Q: What is the target, and where is the site?

A: It is a putative pre-16S rRNA nuclease from an unclassified Ferrovum, or possibly one domain of it. The site spans a strand and neighbouring helices and loops.

Q: Here is the target: MPEGTLLAFDYGLRFTGIAIGELALRTARPLETIETKNYSECLNLANMIVREWDPVLLVVGLPLDKEGNEQPLTEACRQFARDLESLTSIKSVLIDERYTSLEADLRMKERGLKVKDRMLTQHAEAAAIILQSYMESDVHE

And here is the starting binder, a nanobody: QVQLQESGGGLVQAGGSLRLSCAASGSISNFFRMGWYRQAPGKQREFVAISLRKNTLYAGSVKGRFTISRDNAKNTVYLQMNSLEPEDTAVYYCNVSQDGVQYWGQGTQVTVSA

A model of the two together, with the target as the first chain:
């Protein structure tokens, strides 16, 4: 994989989690959670954050059920990835996130966070797990 | 943990101006986003202005009238509100986002009379 900064997104209708990573370090961390009232506002804020960090790749989580079937949010995430790529001219890729919520909760428990605090940070932690999974995968080479 | 204290709200006539301030204290990292949101009674909280390290973004309804600025040495963000309209009446909340966590102030009331 080339060097550079990556951004990952756990898109949601009200909350979108964002994480940042560095390919050379193979590490990801939560960056932000943005709260927006509509899709256009979400897309504009995401675009601004992309321009702030100038990543080489965008990674968007793709929600599927445990059998791999689509969920109501699945197509919205595909559309978000397409629109963000169009706005930024930075390639976006979709990553299966079937297990990210469980892993995020486990990582936050390992950090000693209470249930209330985990709810406040879960979206950005999910994005970090999505990004970490991407960077650890050999399928991208 | 981060604590936020807003000030500068109040009552003003339409066409007037107010300047809001928000000071952040506590465990402040070198990297964070600061901004302002507002909530009118019975409405969903909405974005007003956001300041990142390099860039700012304004809601369409306030662009050209409101200016966000920040003083990183004091961990303080300001919102200069000009040409105020009755539709700007709301509780204004300061927001800080760092390391994936959002922090909110208690809010300051802004009331714009016709």
């Amino acid at each position: 994989m080339p060097e550079g900064t990556l951004l990952a997104f756990d898109y949601g209708l009200r909350f979108t989690g964002i994480a940042i990573g560095e390919l050379a370090l193979r590490t990801a961390r939560p960056l932000e959670t943005i709260e927006t009232k509509n899709y256009s506002e979400c897309l504009n804020l995401a675009n601004m954050i992309v321009r702030e960090w100038d990543p080489v790749l965008l990674v968007v989580g793709l929600p599927l059920d445990k059998e791999g079937n689509e969920q109501p949010l699945t197509e919205a995430c595909r559309q978000f990835a397409r629109d963000l790529e169009s706005l930024t001219s930075i390639k976006s890729v979709l990553i299966d996130e079937r297990y990210t919520s469980l892993e995020a909760d486990l990582r936050m428990k390992e950090r000693g966070l209470k249930v209330k605090d985990r709810m406040l940070t879960q979206h950005a932690e999910a994005a970090a797990i999505i990004l970490q999974s991407y960077m650890e995968s050999d399928v991208h080479e | 943990q981060v604590q936020l204290q807003e000030s500068g709200g109040g009552l003003v006539q339409a066409g007037g101006s107010l300047r809001l301030s928000c000071a952040a204290s506590g465990s402040i990292s070198n990297f964070f986003r600061m901004g302002w949101y507002r909530q009118a009674p019975g409405k969903q909280r909405e974005f007003v202005a956001i300041s990142l390290r390099k860039n700012t973004l304004y809601a369409g309804s306030v662009k050209g009238r409101f200016t966000i600025s920040r003083d990183n040495a004091k961990n303080t963000v300001y919102l200069q509100m000009n040409s105020l309209e009755p539709e700007d009446t709301a509780v204004y909340y300061c927001n800080v986002s760092q390391d994936g966590v959002q922090y909110w102030g208690q809010g300051t009331q802004v009331t714009v009379s016709a």

How should I read your answers?

A: Every structure and binding outcome is a computer prediction, not a measurement. Numbering runs sequentially along each chain, without an antibody scheme. Mutations are always in the binder, and each trial is compared with the baseline, the best design so far. The starting nanobody has no reliably placed binding mode.

Q: The first trial pairs I50W in CDR2 with Q102D in CDR3. Is that harmful or helpful?

A: Harmful, the prediction says. One mutation adds a large aromatic ring and the other a negative charge, but neither design docks convincingly, so contacts cannot explain the decline. The baseline stays.

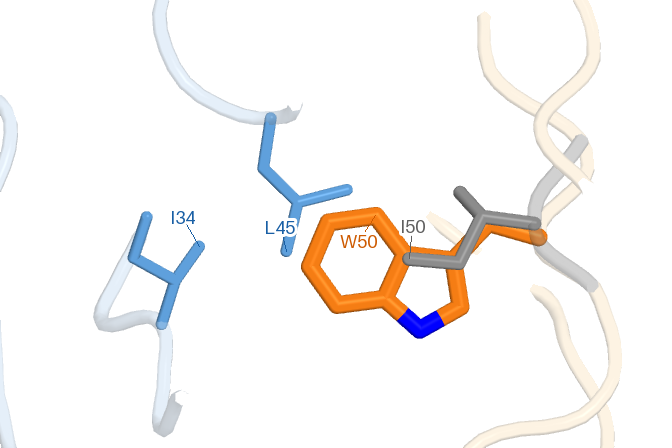
I50W near target I34 and L45, with the old side chain gray, the new one orange and target residues blue. Only one of the repeated predictions is pictured each time, with dashes for its possible hydrogen bonds; some don't hold up in repeat predictions, and the text doesn't count them.

Q: A colleague thinks L52F, in CDR2, binds more poorly than the baseline. Is that true?

A: No, it is predicted to bind more strongly. The nanobody now settles into a defined position, with F52 against target L45, M48, I49 and E52. The ring plausibly covers this largely hydrophobic helix face better than leucine does. L52F enters the baseline.

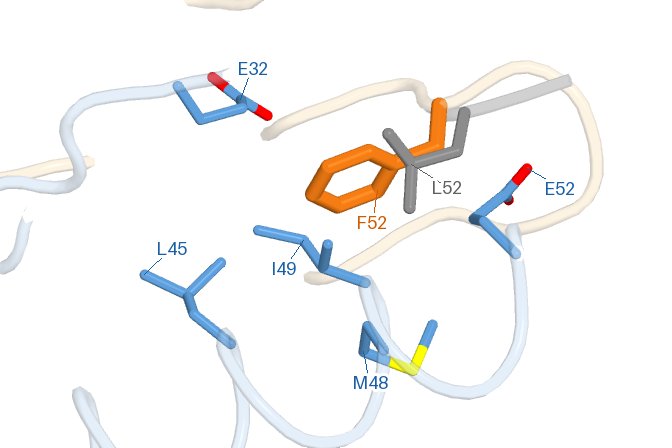
L52F with target E32, L45, M48, I49 and E52.

Q: Is the effect of R33I, R53L and G100A on affinity positive, negative or null?

A: Strongly negative in the prediction. In the baseline, R33 in CDR1 forms a salt bridge with target E32, R53 in CDR2 grazes target E52, and G100 in CDR3 makes a backbone hydrogen bond with target L31. The variant has no dependable placement. Removing two positive charges beside glutamates is a likely cost, though the three mutations cannot be separated.

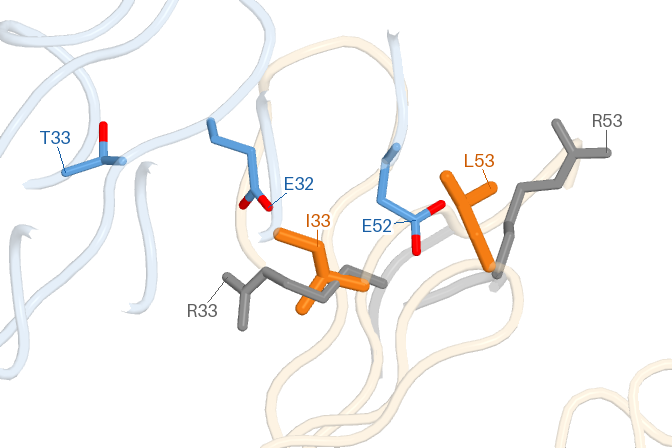
R33I and R53L, laid onto the earlier design's pose, with target E32, T33 and E52.

Q: Sort T56S with L57Q, both in CDR2, into stronger binder, weaker binder or no change.

A: Weaker binder, as modelled. T56 only brushes target M48, while L57 rests on target L45. With both replaced, the docking becomes uncertain. A polar glutamine may be a poor partner for that leucine, but serine could contribute too.

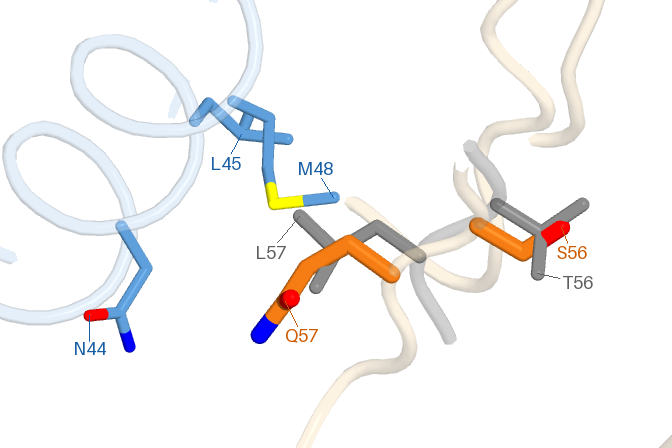
L57Q and T56S with target N44, L45 and M48.

Q: Before I order D99V with G100I, in CDR3, do they hurt binding?

A: Yes, predicted binding suffers badly, and no clear binding mode remains. Valine cannot keep D99's salt bridge to target R29. Isoleucine puts a branched side chain where G100 bonds to the backbone of target L31, which might crowd that close approach.

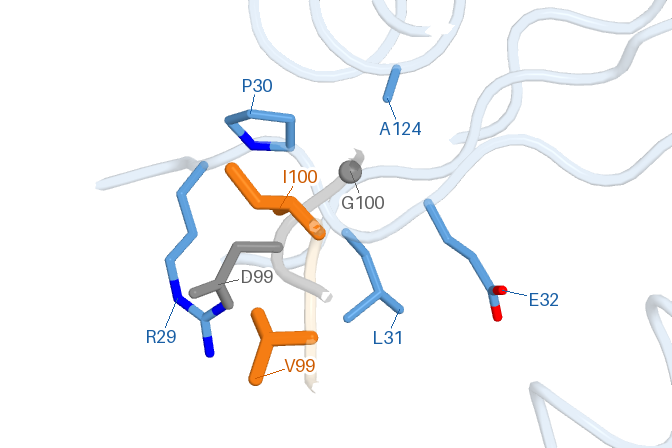
G100I and D99V with target R29, P30, L31, E32 and A124.

Q: Say whether I50E with F52A hurts or helps.

A: It hurts greatly, by the prediction. Binder I50 and F52 both lie against target L45, and F52 also covers M48, I49 and E52. The variant cannot be placed with confidence. Adding a charge beside this hydrophobic patch while removing a ring probably leaves it poorly covered.

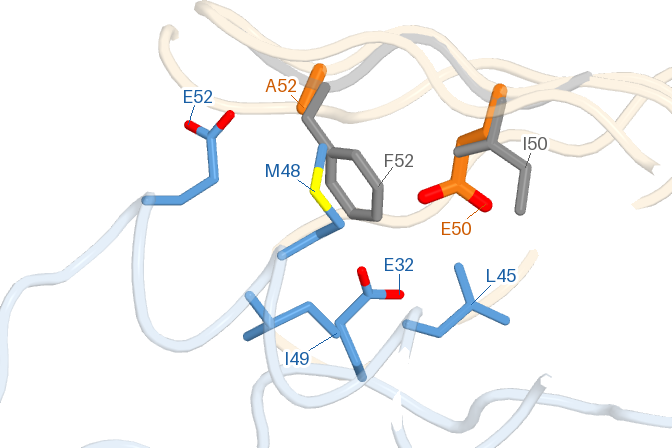
F52A and I50E, laid onto the earlier design's pose, with target E32, L45, M48, I49 and E52.

Q: Is F32Y, in CDR1, harmful or helpful?

A: Neither, the model suggests. F32 has no consistent partner, whereas tyrosine reaches target L31, E32 and W53 and hydrogen-bonds to E32. Meanwhile binder Q102 loses its packing on target T33, which may offset the gain. F32Y is not kept here.

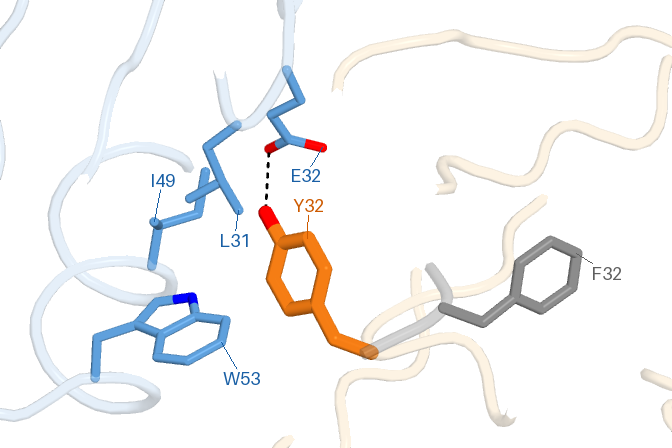
F32Y with target L31, E32, I49 and W53.

Q: My colleague expects N55F with D99I to bind more poorly than the baseline. Is that so?

A: Yes, far more poorly in the prediction. N55, in CDR2, lies on target M48 and hydrogen-bonds to target E52, while D99 pairs with target R29. Neither new side chain can make such polar bonds, and the docking turns unreliable. Either mutation could be responsible.

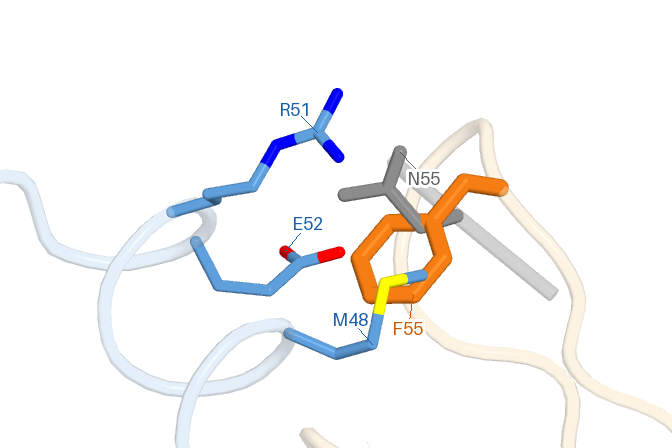
N55F, laid onto the earlier design's pose, with target M48, R51 and E52.

Q: Is the effect of F31L, N55H and T56S positive, negative or null?

A: Negative, with a large predicted loss. F31, in CDR1, just reaches target W53, and T56 just reaches target M48. N55 has the most to lose, with its hydrogen bonds to target E52, and histidine may fit there poorly. With three mutations and no settled complex, that remains a guess.

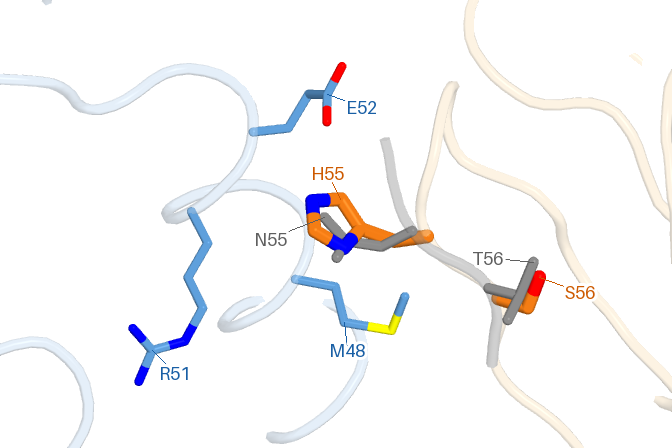
N55H and T56S with target M48, R51 and E52.

Q: Where does F31W alone belong: stronger, weaker or no change?

A: It is predicted to be weaker. The larger ring gives up phenylalanine's faint contact with target W53 and finds no lasting replacement. So small a contact change hardly explains the result. The baseline still carries only L52F.

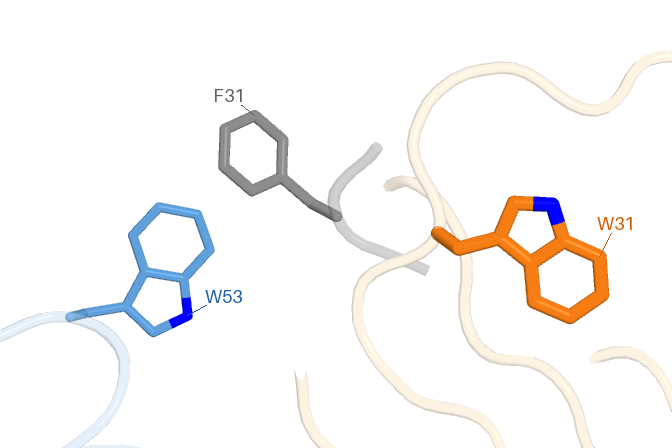
F31W with target W53.

Q: Before F32Y with I50W goes on the order sheet, does the pair hurt binding?

A: No, it is predicted to help a great deal. Where I50 touches only target L45, W50 spreads over target E32, I34, L45 and I49, spanning strand and helix. Y32 has no stable contact here. Binder Q102 gains a hydrogen bond to target E32, while binder E46 loses a salt bridge to target K37 and binder K54 lets go of target E52. Both mutations join the baseline.

Q: Can either take the credit?

A: F32Y alone changes little, so adding tryptophan makes the difference, at least alongside Y32. Its poor showing in the first trial comes in another setting, with Q102D and without F52 or Y32.

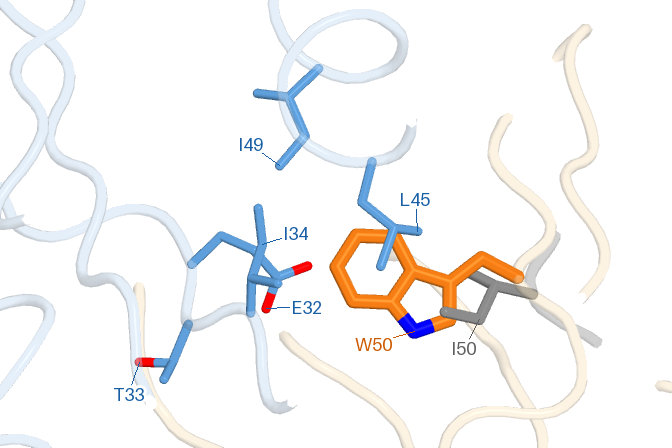
I50W with target E32, T33, I34, L45 and I49.

Q: Say whether R53Y with D99W hurts or helps.

A: It hurts predicted binding. Y53 trades a salt bridge with target E52 for a backbone hydrogen bond. W99 trades one with target R29 for packing on target I20, R29 and L31. Binder Y32 gains contacts with target L31, E32 and W53, but W50 and Q102 lose theirs with target E32. The added packing seems not to repay the lost charge pairs.

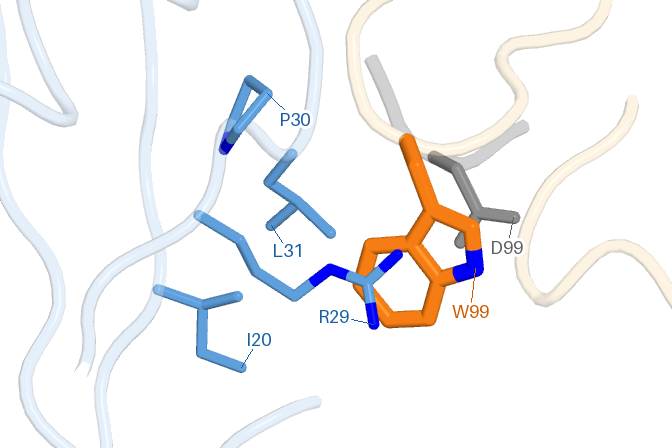
D99W with target I20, R29, P30 and L31.

Q: Is R33G harmful or helpful?

A: Very harmful, according to the model. The salt bridge to target E32 disappears and the nanobody docks differently, with G33 only skimming target N44. As a lone mutation, this shows that position 33 matters, probably because arginine holds the orientation, although glycine could also loosen the loop.

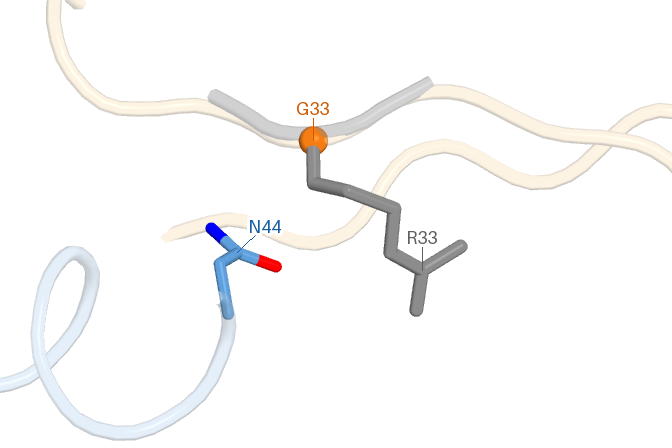
R33G, with the old binder laid onto the new pose, beside target N44.

Q: Is my colleague right that N30G with N55D binds more poorly than the baseline?

A: No, the predicted binding is stronger. Position 30, in CDR1, has no regular contact before or after. D55 keeps asparagine's packing on target M48 and adds a salt bridge to target R51. Binder Y32 engages target L31, E32 and W53, while binder S97 loses a hydrogen bond to target E32. The new charge pair is an appealing explanation, though glycine may act through loop shape. Both mutations are carried forward.

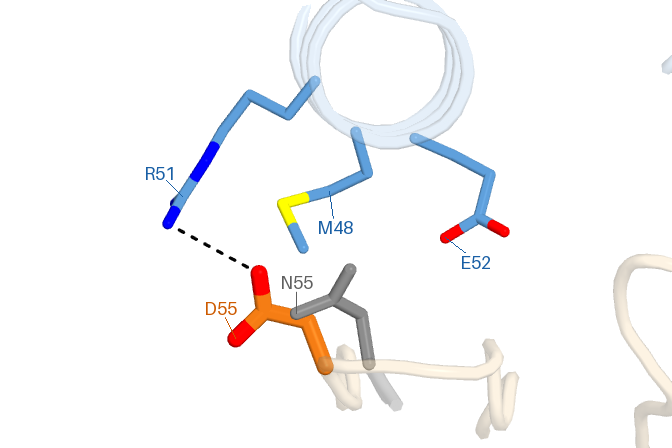
N55D with target M48, R51 and E52.

Q: Is the effect of D55T positive, negative or null?

A: Negative, as computed. Threonine loses the salt bridge to target R51 and scarcely reaches target M48. Binder G100 also loses a backbone hydrogen bond with target P30. Position 55 seems to need a side chain that engages these helix residues, which a short, branched, neutral one does poorly.

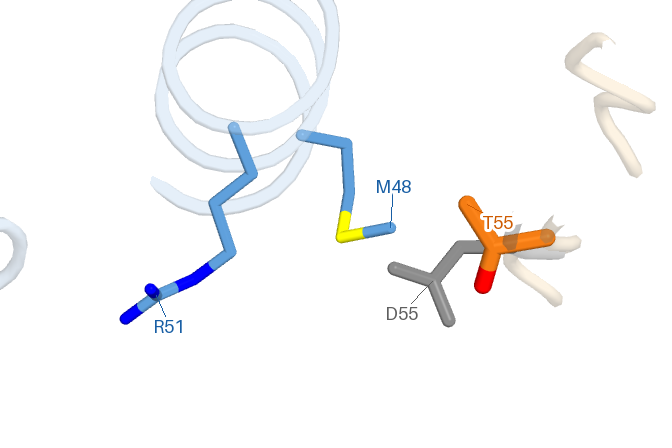
D55T with target M48 and R51.

Q: Sort S51I, F52G and D55M, together in CDR2, into stronger, weaker or no change.

A: Stronger, in the prediction. I51 lightly touches target M48, where serine has no steady partner. G52 gives up the ring's packing on target M48, I49 and E52, keeping only glancing contacts. M55 replaces the salt bridge with packing along target R51 and still covers M48. All three enter the baseline.

Q: How can the ring be spared?

A: Its neighbours may take over. Binder W50 now reaches target M48 and Y32 reaches target E52, while framework Q44 gains a hydrogen bond to target K37. In exchange, W50 leaves target I34 and L57 leaves target M48. The loop appears to repack as a whole, so no single mutation earns the credit.

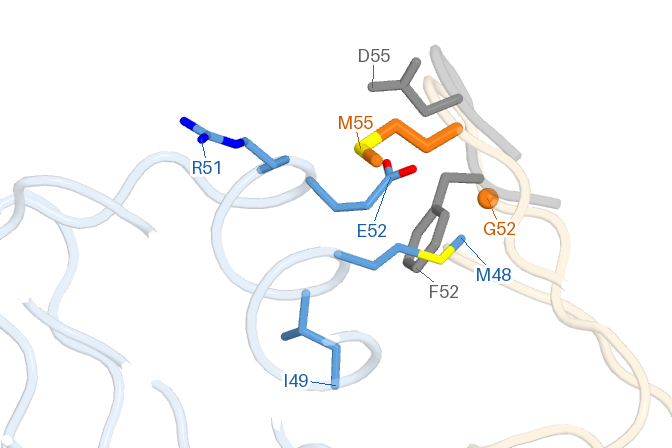
D55M and F52G with target M48, I49, R51 and E52.

Q: Before I order T56V, does it hurt binding?

A: No, it is predicted to be essentially neutral. Valine resembles threonine in shape, and each makes only marginal contact with target M48, so the hydroxyl seems to matter little. The baseline keeps T56.

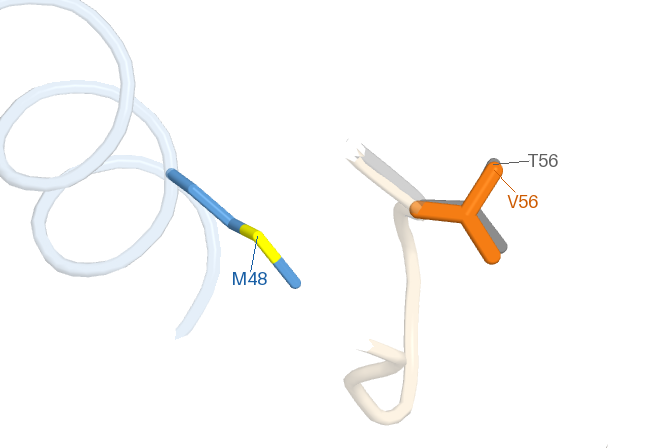
T56V with target M48.

Q: Which design comes out best overall?

A: The one carrying N30G, F32Y, I50W, S51I, L52G and N55M relative to the start. It is predicted to bind far better, with a confidently modelled interface.

Its sequence is: QVQLQESGGGLVQAGGSLRLSCAASGSISGFYRMGWYRQAPGKQREFVAWIGRKMTLYAGSVKGRFTISRDNAKNTVYLQMNSLEPEDTAVYYCNVSQDGVQYWGQGTQVTVSA

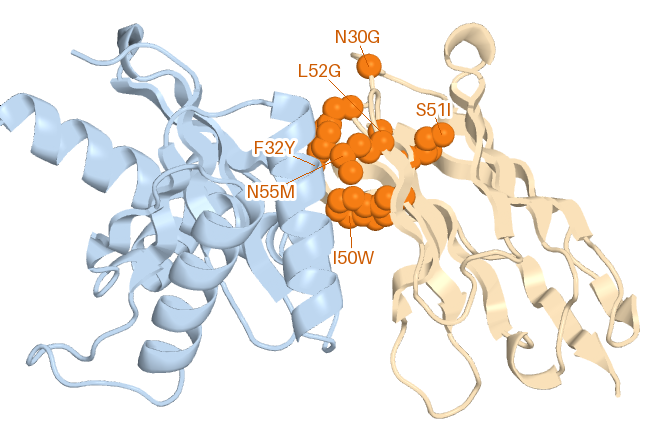
The whole final complex, with the target pale blue, the binder pale orange and side chains that differ from the start as orange spheres.

Q: What does this target want from a binder?

A: The predictions favor hydrophobic cover for target L45, M48 and I49, led by tryptophan at binder position 50 and supported by L57 and framework F47. Position 55 does well engaging target M48 and R51, with aspartate or, in the remodelled loop, methionine. Phenylalanine at 52 helps early but is dispensable in that loop.

Around this patch, they favor positive side chains facing the target's acids: binder R33 with E32, R53 with E52, K54 with D54 and framework R45 with E35. Of these, only R33 is tested alone. Binder Y32 and Q102 add hydrogen bonds to target E32, and CDR3 bonds through its backbone to target L120 and T121.

The predictions argue against removing R33, or placing tryptophan at 31 or threonine at 55. More tentatively, because these mutations come in combinations, they disfavor a charge at 50, a polar residue at 57, and hydrophobic replacements for R53, D99 or G100.